# Side-chain replacements in a minibinder against a BLUF domain-containing protein

The target was a BLUF domain-containing protein from Comamonadaceae.

Target sequence: MQKPVRLYEVLYVSTLAPDAPLSVVASIAGASRSRNQARDLTGILIFDGMRFCQQLEGDQKELMALVERIREDSRHTSVAILHHGPIEARRFKNFSLAYAPIDDADPLDALERLDGEPAVAAFLELVESLDAHD

Starting binder sequence: MSREYLKKIFEEAYKELMKELEEKAKEDPEEAEEFKKQVEEFKEKFDKIVKSGKPTKREIRFLAVLRAVLLFLNYIFFN

Co-folded model of the target and the binder:
Amino acid sequence: MQKPVRLYEVLYVSTLAPDAPLSVVASIAGASRSRNQARDLTGILIFDGMRFCQQLEGDQKELMALVERIREDSRHTSVAILHHGPIEARRFKNFSLAYAPIDDADPLDALERLDGEPAVAAFLELVESLDAHD
Amino acid sequence: MSREYLKKIFEEAYKELMKELEEKAKEDPEEAEEFKKQVEEFKEKFDKIVKSGKPTKREIRFLAVLRAVLLFLNYIFFN
């Protein structure tokens, strides 16, 4: 049985522009789901009404290419890559969508201020509190 | 521009979502009913804020993101 060369993950946050057409929300969610299914990527997309947070995992080559595309787009969007690197095993079985309420804790704003392993730890804690939808 | 604009934006989103809900109910009535409950809860919260006349900063933030959240939830429930 063939195995992927190496599993990889990326964690990033982006901010929905205040003036963006609201159809962009469904478009971003749909494009992410479609893209990730096509590339056998698992993970989760979280939206709080202002920010998207996405963690993706899968083939290292696919995810490194994704990281490069995100870096190219950061000039035109509020995108912050919080962490990327190899992993030993997938954290999620599927690609899911979740809503995180924007309230006093403001968890995506807090997450955006972290990077590396602290960002991953905070992300995983947040995900445990949410209802994910495949 | 603030409250009246947000009220207009919410009413337009609400109308659009209820129209989509009616169509989606033909495919999955259980999910449509759950989504309807979520939308009605958001509408009740919206109505209370507008009725109060003096929304807090948190309530203003809720109004500002409400339509985007409703559209995302609609996508989650029906796609």
């Amino acid at each position: 049985m063939q195995k992927p060369v190496r599993l990889y993950e990326v964690l990033y946050v982006s901010t929905l522009a205040p003036d963006a057409p609201l159809s962009v929300v469904a478009s971003i969610a749909g494009a992410s789901r479609s893209r990730n299914q096509a590339r056998d990527l698992t993970g989760i997309l979280i939206f709080d009404g202002m920010r998207f947070c996405q963690q993706l995992e899968g083939d290292q080559k696919e995810l490194m290419a994704l990281v490069e595309r995100i870096r190219e787009d950061s000039r035109h969007t509020s995108v912050a890559i919080l962490h990327h690197g190899p992993i030993e095993a997938r954290r999620f079985k599927n690609f899911s969508l979740a809503y995180a309420p924007i309230d006093d804790a403001d968890p995506l704003d807090a997450l955006e201020r972290l990077d590396g392993e602290p960002a991953v730890a905070a992300f995983l804690e947040l995900v445990e509190s949410l209802d994910a939808h495949d | 521009m603030s409250r009246e604009y947000l009220k207009k934006i919410f009413e337009e989103a609400y109308k659009e979502l209820m129209k989509e809900l009616e169509e989606k109910a033909k495919e999955d009535p259980e999910e449509a009913e759950e989504f309807k409950k979520q939308v009605e809860e958001f509408k009740e919260k919206f109505d209370k804020i507008v009725k109060s006349g003096k929304p807090t900063k948190r309530e203003i933030r809720f109004l500002a993101v409400l339509r985007a959240v409703l559209l995302f939830l609609n996508y989650i429930f029906f796609n």

Every structure and binding outcome described here was computed rather than measured.

## Threonine in place of Ile9, arginine in place of Asn74

Neither Ile9, in the binder's first helix, nor Asn74, in its third, touched the target consistently. Replacing both was predicted to strengthen binding greatly, and this variant became the working design. Thr9 reached the target's Leu22, while binder Arg61 lost its contacts with target Ile102, Asp103 and Asp106. These shifts did not explain so large a gain, and neither replacement could be credited alone.

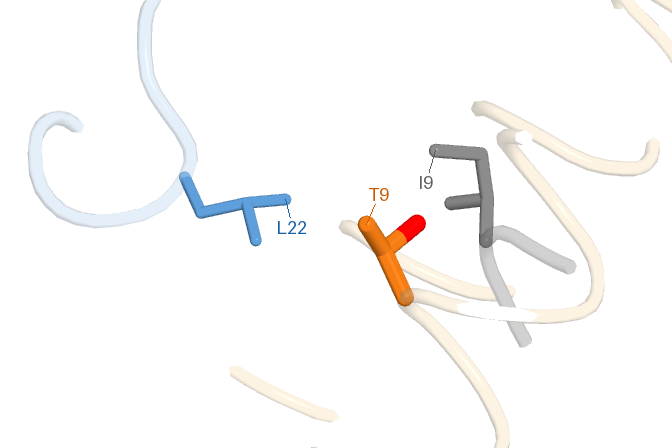
Threonine in place of Ile9 beside target Leu22, with the old side chain gray, the new one orange and the target blue. Throughout, dashed lines are the polar contacts of just the one model drawn; the text follows the consensus of the predictions, so the two can differ.

## Alanine in place of Leu71

The binder's Leu71, in the third helix, rested against target Leu22. Alanine here was predicted to strengthen binding and was carried forward. It touched both Leu22 and Val25 of the target, although binder Thr9 lost its contact. The smaller side chain probably let the helix settle closer to this nonpolar patch.

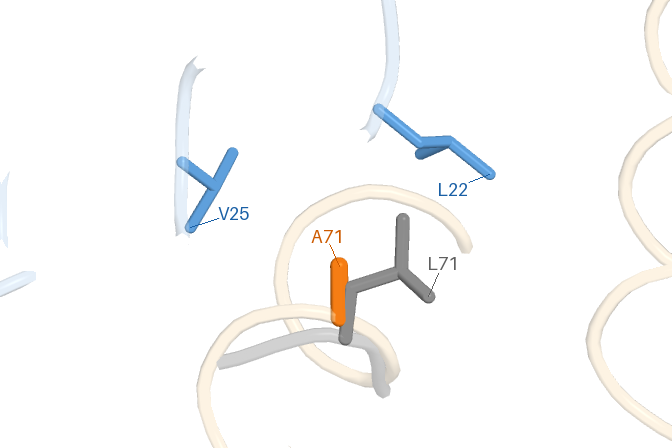
Alanine in place of Leu71, with target Leu22 and Val25.

## Phenylalanine in place of Val65, tyrosine in place of Phe72

On the binder's third helix, Val65 met the target's loop residues Gly49, Met50 and Ile102, while Phe72 lay among target Val25, Ala29, Phe47, Ala98 and Tyr99. The pair of replacements was predicted to weaken binding and was dropped. Both new rings kept those neighbors, and Tyr72 hydrogen-bonded to the target backbone at Leu45 and Ala98. Burying a hydroxyl may have cost more than these bonds repaid, or Phe65 may have fitted poorly.

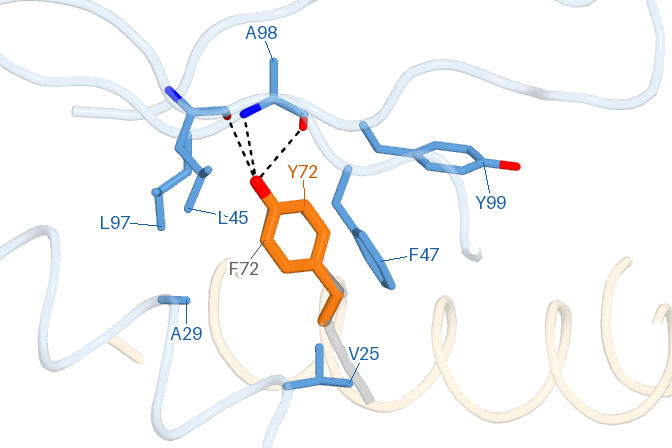
Tyrosine in place of Phe72 among target Val25, Ala29, Leu45, Phe47, Ala98 and Tyr99.

## Lysine in place of Phe35, glutamate in place of Tyr75

Binder Phe35, in the second helix, had no lasting target contact, whereas Tyr75, in the third, covered target Ala26, Ala29, Gly30 and Leu97. Predicted binding weakened, so the working design stood. Lys35 found no partner. Glu75 gained a hydrogen bond from its backbone to target Arg33 but lost target Gly30 and Leu97, suggesting that a broad ring suited this surface better.

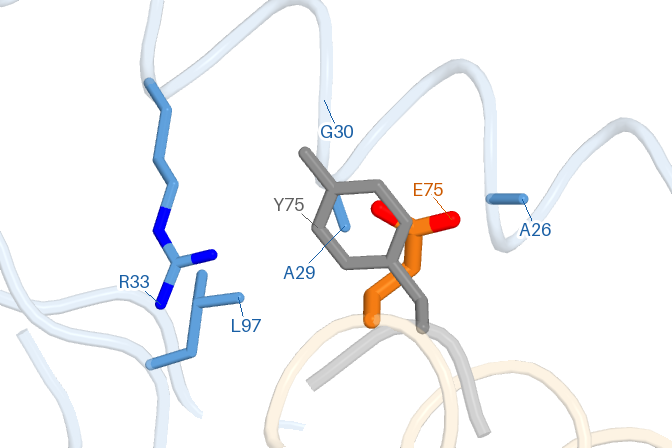
Glutamate in place of Tyr75, with target Ala26, Ala29, Gly30, Arg33 and Leu97.

## Asparagine in place of Ile76

Near the end of the binder's third helix, Ile76 touched target Leu97 and His133. Asparagine was predicted to weaken binding and was not kept. It stayed against Leu97 and hydrogen-bonded to target Arg33, but no longer reached His133. The polar bond apparently did not make up for isoleucine's nonpolar packing.

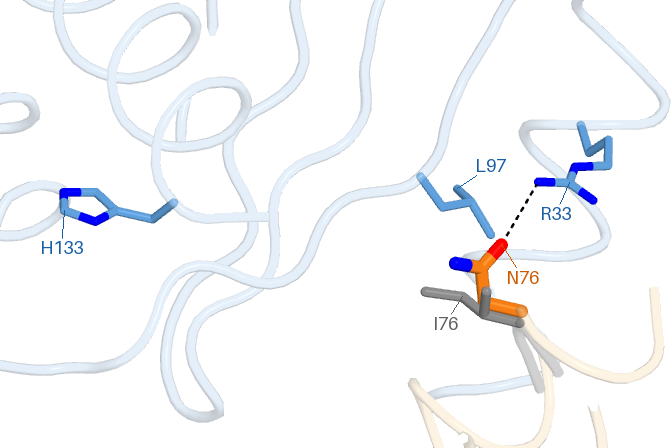
Asparagine in place of Ile76 near target Arg33, Leu97 and His133.

## Leucine in place of Arg3, phenylalanine in place of Val65

Arg3, in the binder's first helix, lacked a regular target partner, and Val65 adjoined target Gly49, Met50 and Ile102. These replacements weakened modelled binding and were set aside. Leu3 did not engage the target, and Phe65 kept valine's neighbors, while binder Arg61 lost target Met50. The ring may have added bulk without useful contact, though an effect of Leu3 could not be excluded.

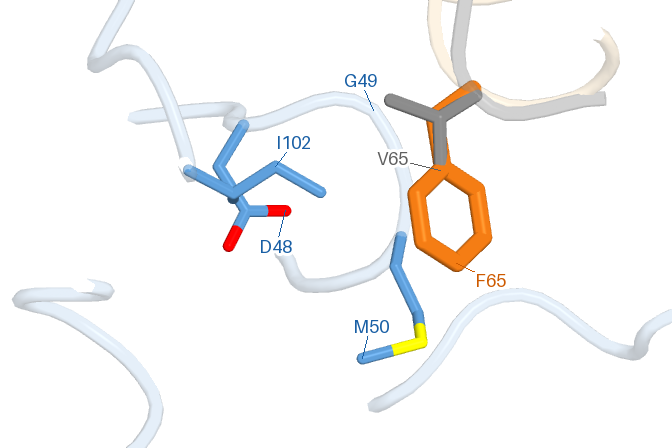
Phenylalanine in place of Val65, with target Asp48, Gly49, Met50 and Ile102.

## Serine in place of Ala68, lysine in place of Tyr75

In the binder's third helix, Ala68 sat against target Phe47 and Gly49, and Tyr75 spanned target Ala26, Ala29, Gly30 and Leu97. Binding was predicted to weaken, and neither replacement was retained. Ser68 lost target Gly49. Lys75 lost target Gly30 and Leu97, although its backbone bonded to target Arg33. Glutamate had shown the same pattern, so losing the ring probably mattered more than the sign of the charge.

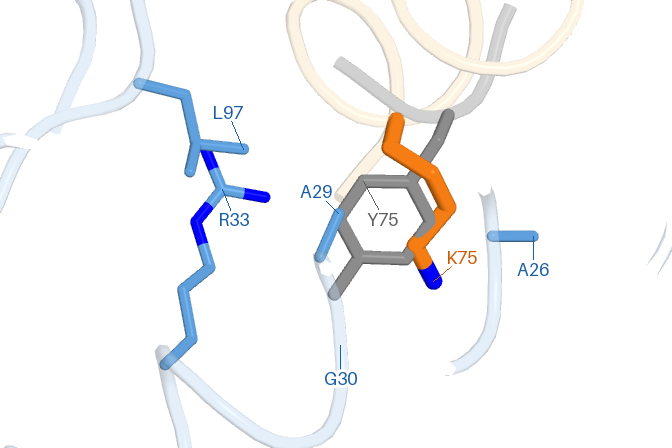
Lysine in place of Tyr75 beside target Ala26, Ala29, Gly30, Arg33 and Leu97.

## Proline in place of Ala71, tyrosine in place of Phe72

The binder's Ala71 touched target Leu22 and Val25, and its Phe72 occupied the pocket around target Phe47. A large weakening of binding was predicted, and the variant was discarded. No reliable bound arrangement emerged. Proline lacks the amide hydrogen needed for helical hydrogen bonding, so it may have distorted the main binding helix, compounding any cost of tyrosine.

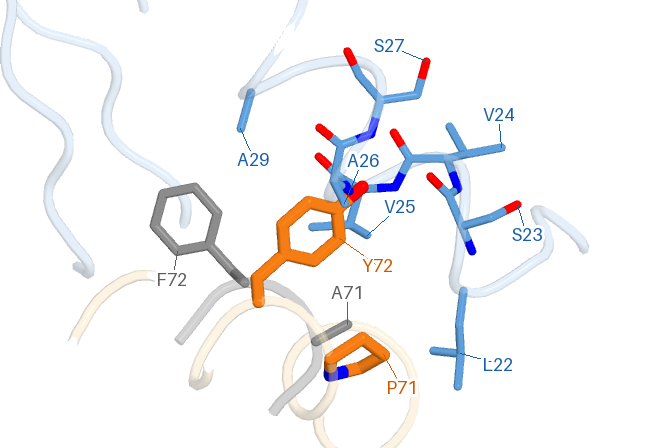
Proline in place of Ala71 and tyrosine in place of Phe72, overlaid on the earlier design's pose near target Leu22, Val25 and Ala29.

## Tyrosine in place of Phe42, phenylalanine in place of Val65

From the binder's second helix, Phe42 leaned on target Tyr99, while binder Val65 met target Gly49, Met50 and Ile102. Together the replacements were predicted to weaken binding greatly and were dropped. Tyr42 added a hydrogen bond to target Tyr99, but neither Phe65 nor binder Arg61 touched target Met50. A poorer fit against that loop was one possible cause.

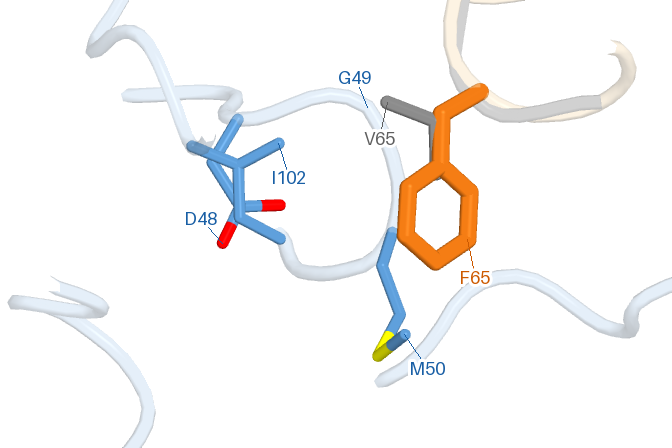
Phenylalanine in place of Val65 near target Gly49, Met50 and Ile102.

## Glutamine in place of Val65

Here binder Val65, next to target Gly49, Met50 and Ile102, was replaced alone. Predicted binding was essentially unchanged, and the working design kept valine. Gln65 preserved the packing and hydrogen-bonded to the backbone of target Asp48. Elsewhere, binder Arg58 formed a salt bridge with target Asp104, while binder Ala71 lost target Val25. The position seemed to tolerate a long, flexible polar side chain.

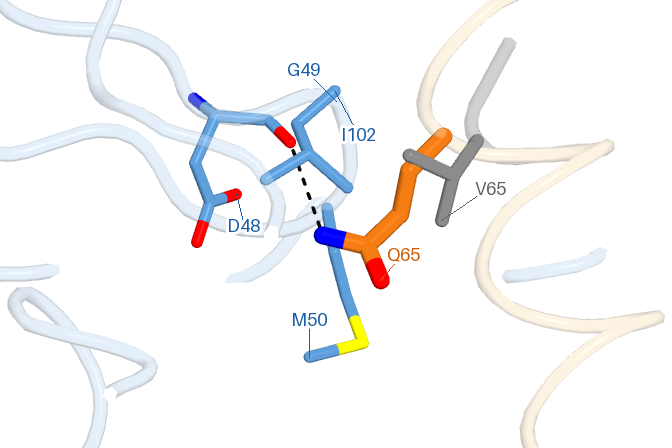
Glutamine in place of Val65, with target Asp48, Gly49, Met50 and Ile102.

## Alanine in place of Val69, tyrosine in place of Phe72

Binder Val69 touched target Tyr99, as did binder Phe72 from its pocket one helical turn away. The variant showed much weaker predicted binding and was not kept. Both positions retained their neighbors, and Tyr72 again bonded to the target backbone at Leu45 and Ala98, while binder Ala71 lost target Val25. A buried hydroxyl and reduced nonpolar bulk may both have contributed, but the contacts did not explain the size of the loss.

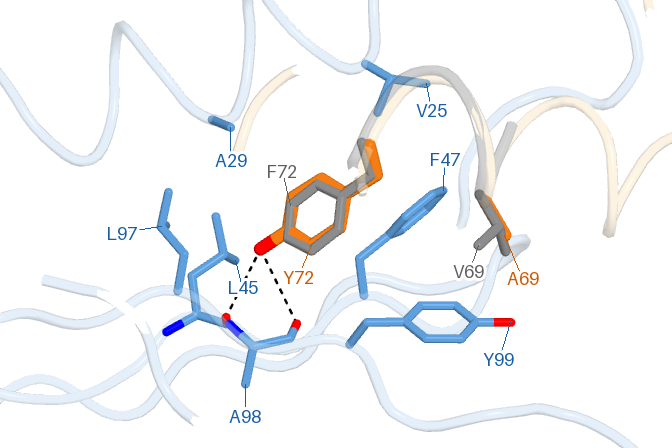
Alanine in place of Val69 and tyrosine in place of Phe72, with target Leu45, Phe47, Ala98 and Tyr99.

## Leucine in place of Val65, isoleucine in place of Phe72

The binder's Val65 lay against the target's loops, and its Phe72 contacted the target's aromatic Phe47 and Tyr99, among others. These replacements were predicted to weaken binding sharply and were rejected. The binder could not be placed with confidence. Both new residues were nonpolar, so shape was the likelier problem: branched isoleucine may not have filled the space of a flat ring.

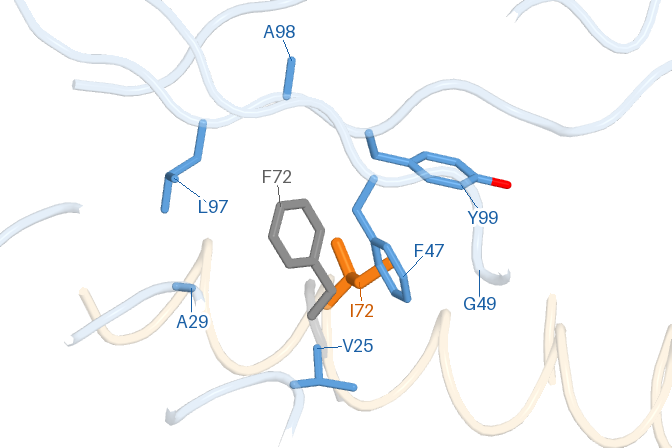
Isoleucine in place of Phe72, laid onto the earlier design's pose among target Val25, Ala29, Phe47 and Tyr99.

## Aspartate in place of Ala71

The methyl group of binder Ala71 faced target Leu22 and Val25. Aspartate was predicted to weaken binding greatly, so alanine stayed. Asp71 only grazed target Leu22, and binder Ala68 lost target Gly49. A carboxylate is costly to remove from water, and this nonpolar patch probably offered nothing in return.

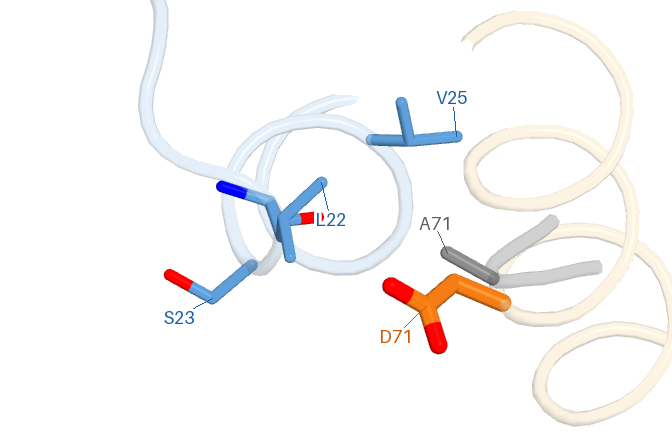
Aspartate in place of Ala71 beside target Leu22, Ser23 and Val25.

## Lysine in place of Arg67, isoleucine in place of Phe72

Arg67, in the binder's third helix, lay along target Leu22, while binder Phe72 filled the pocket at target Phe47. Computed binding weakened greatly, and the working design was retained. The complex was too uncertain for contacts to be assigned. Since lysine preserved the charge and isoleucine had accompanied such a result before, loss of the ring was the likelier cause.

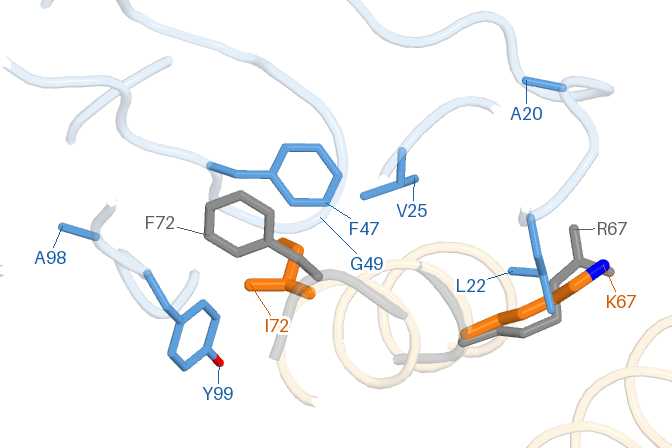
Lysine in place of Arg67 and isoleucine in place of Phe72, superimposed on the earlier design's pose with target Leu22, Phe47 and Tyr99.

## Phenylalanine in place of Val65, tyrosine in place of Arg67

Binder Val65 contacted target Gly49, Met50 and Ile102, and binder Arg67 contacted target Leu22. The two rings were predicted to weaken binding substantially and were not adopted. They kept those contacts, and Phe65 added target Asp48, but binder Arg61, Ala68 and Ala71 lost target Met50, Gly49 and Val25, respectively. The extra bulk may have propped the helix away from the surface.

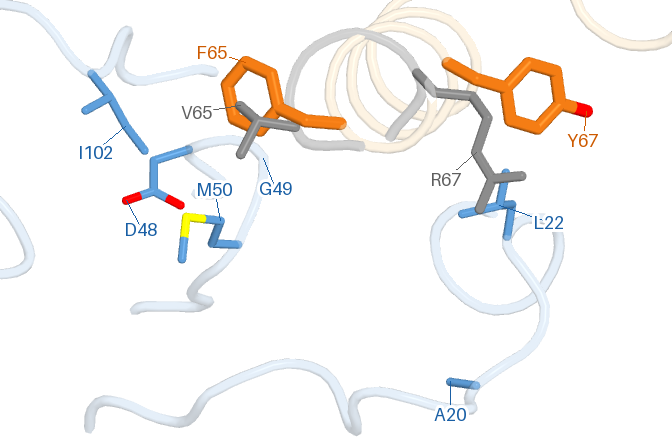
Phenylalanine in place of Val65 and tyrosine in place of Arg67, with target Leu22, Asp48, Gly49 and Met50.

## Proline in place of Arg67, arginine in place of Val69

The binder's Arg67 and Val69 touched target Leu22 and Tyr99, respectively. Replacing them was predicted to weaken binding, and the variant was set aside. Both contacts survived, and binder Lys45 gained a salt bridge with target Asp103, but binder Phe42 and Leu73 lost target Tyr99. Proline may have strained the helix, or arginine may have displaced its neighbors.

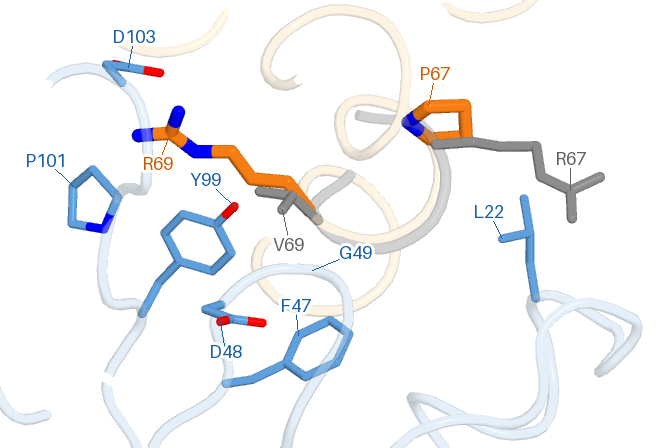
Proline in place of Arg67 and arginine in place of Val69 near target Leu22, Phe47, Tyr99 and Asp103.

## Arginine in place of Val65, methionine in place of Leu73

Along the binder's third helix, Val65 met target Gly49, Met50 and Ile102, and Leu73 met target Tyr99. This pair was predicted to strengthen binding and entered the working design. Arg65 kept valine's packing, formed salt bridges with target Asp48 and Asp106, and bonded to the Asp48 backbone. Met73 remained on target Tyr99, while binder Phe35, Gln38 and Arg58 engaged target His133, Tyr99 and Asp104, respectively. Positive charge reaching the acidic loops plausibly helped, although methionine's share was not isolated.

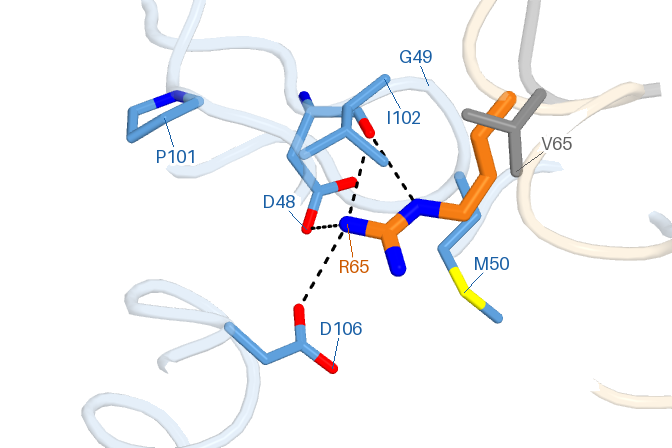
Arginine in place of Val65, with target Asp48, Gly49, Met50, Ile102 and Asp106.

## Valine in place of Gln38, asparagine in place of Arg65

Gln38, in the binder's second helix, hydrogen-bonded to target Tyr99, and binder Arg65 paired with target Asp48 and Asp106. The replacements were predicted to weaken binding greatly, and neither was kept. Val38 touched target Tyr99 without the hydrogen bond, and Asn65 retained only target Gly49 and Ile102. Short, neutral asparagine probably lacked the reach and charge to engage the aspartates, though either replacement could have contributed.

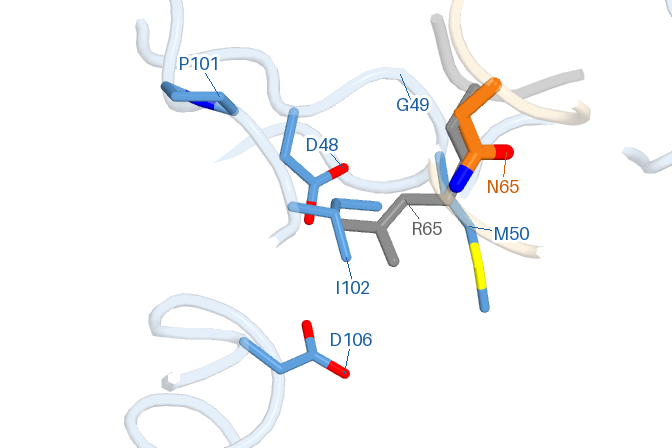
Asparagine in place of Arg65 near target Asp48, Gly49, Ile102 and Asp106.

## Threonine in place of Ala68, arginine in place of Phe72

Binder Ala68 adjoined target Phe47 and Gly49, beside the pocket holding binder Phe72. Predicted binding weakened severely, leaving the working design unchanged. No dependable model of the complex resulted. Arginine would presumably have brought charge into a largely nonpolar pocket, and threonine may have crowded a close approach.

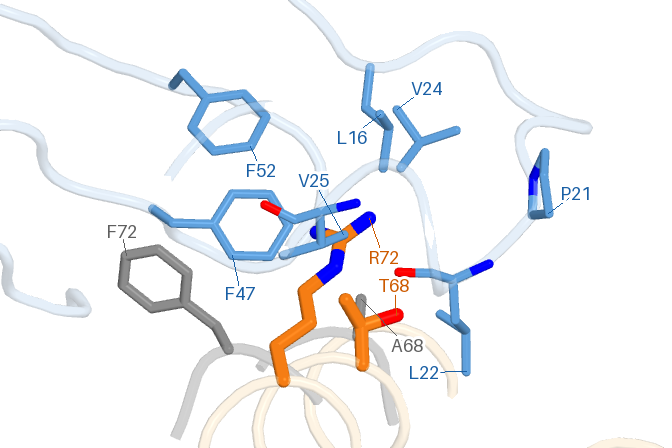
Threonine in place of Ala68 and arginine in place of Phe72, overlaid on the earlier design's pose with target Leu22, Val25, Phe47 and Phe52.

## The final design and what the target wanted

The best design carried threonine in place of Ile9, arginine in place of Val65, alanine in place of Leu71, methionine in place of Leu73 and arginine in place of Asn74. Its interface was modelled with confidence, and its predicted binding was far stronger than that of the start.

Final binder sequence: MSREYLKKTFEEAYKELMKELEEKAKEDPEEAEEFKKQVEEFKEKFDKIVKSGKPTKREIRFLARLRAVLAFMRYIFFN

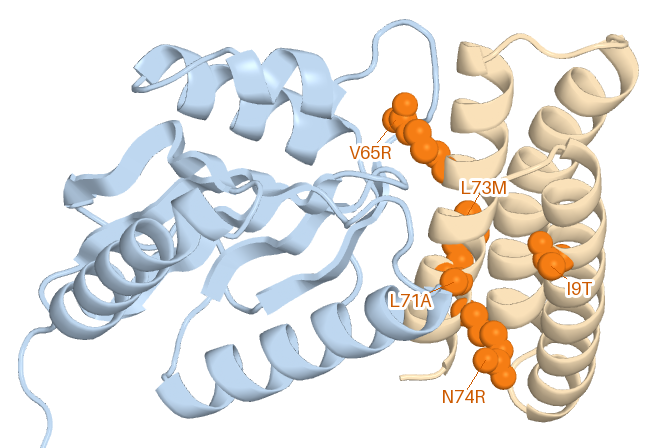
The final complex, with the target pale blue, the binder pale orange and the side chains that differ from the start as orange spheres.

The predictions favored an interface carried by the binder's third helix, with Gln38 and Phe42 of its second helix supporting the contact with target Tyr99. At the center, they favored phenylalanine at binder position 72: every variant that replaced it fared worse, although each carried a second replacement. Around it, the preferred binder residues were small at 68 and 71, nonpolar at 69, 73 and 76, and aromatic at 75. Position 65, facing the target's acidic loops, tolerated glutamine and did best with arginine, tested alongside Met73.

The predictions disfavored charged or small polar side chains on the binder's nonpolar face, most clearly at 71 and 76, where single replacements isolated the effect. Paired replacements also argued against phenylalanine at 65 and proline within the binding helix. New hydrogen bonds alone did not ensure stronger predicted binding, and polar groups fared best where they preserved the existing packing and met a complementary charge.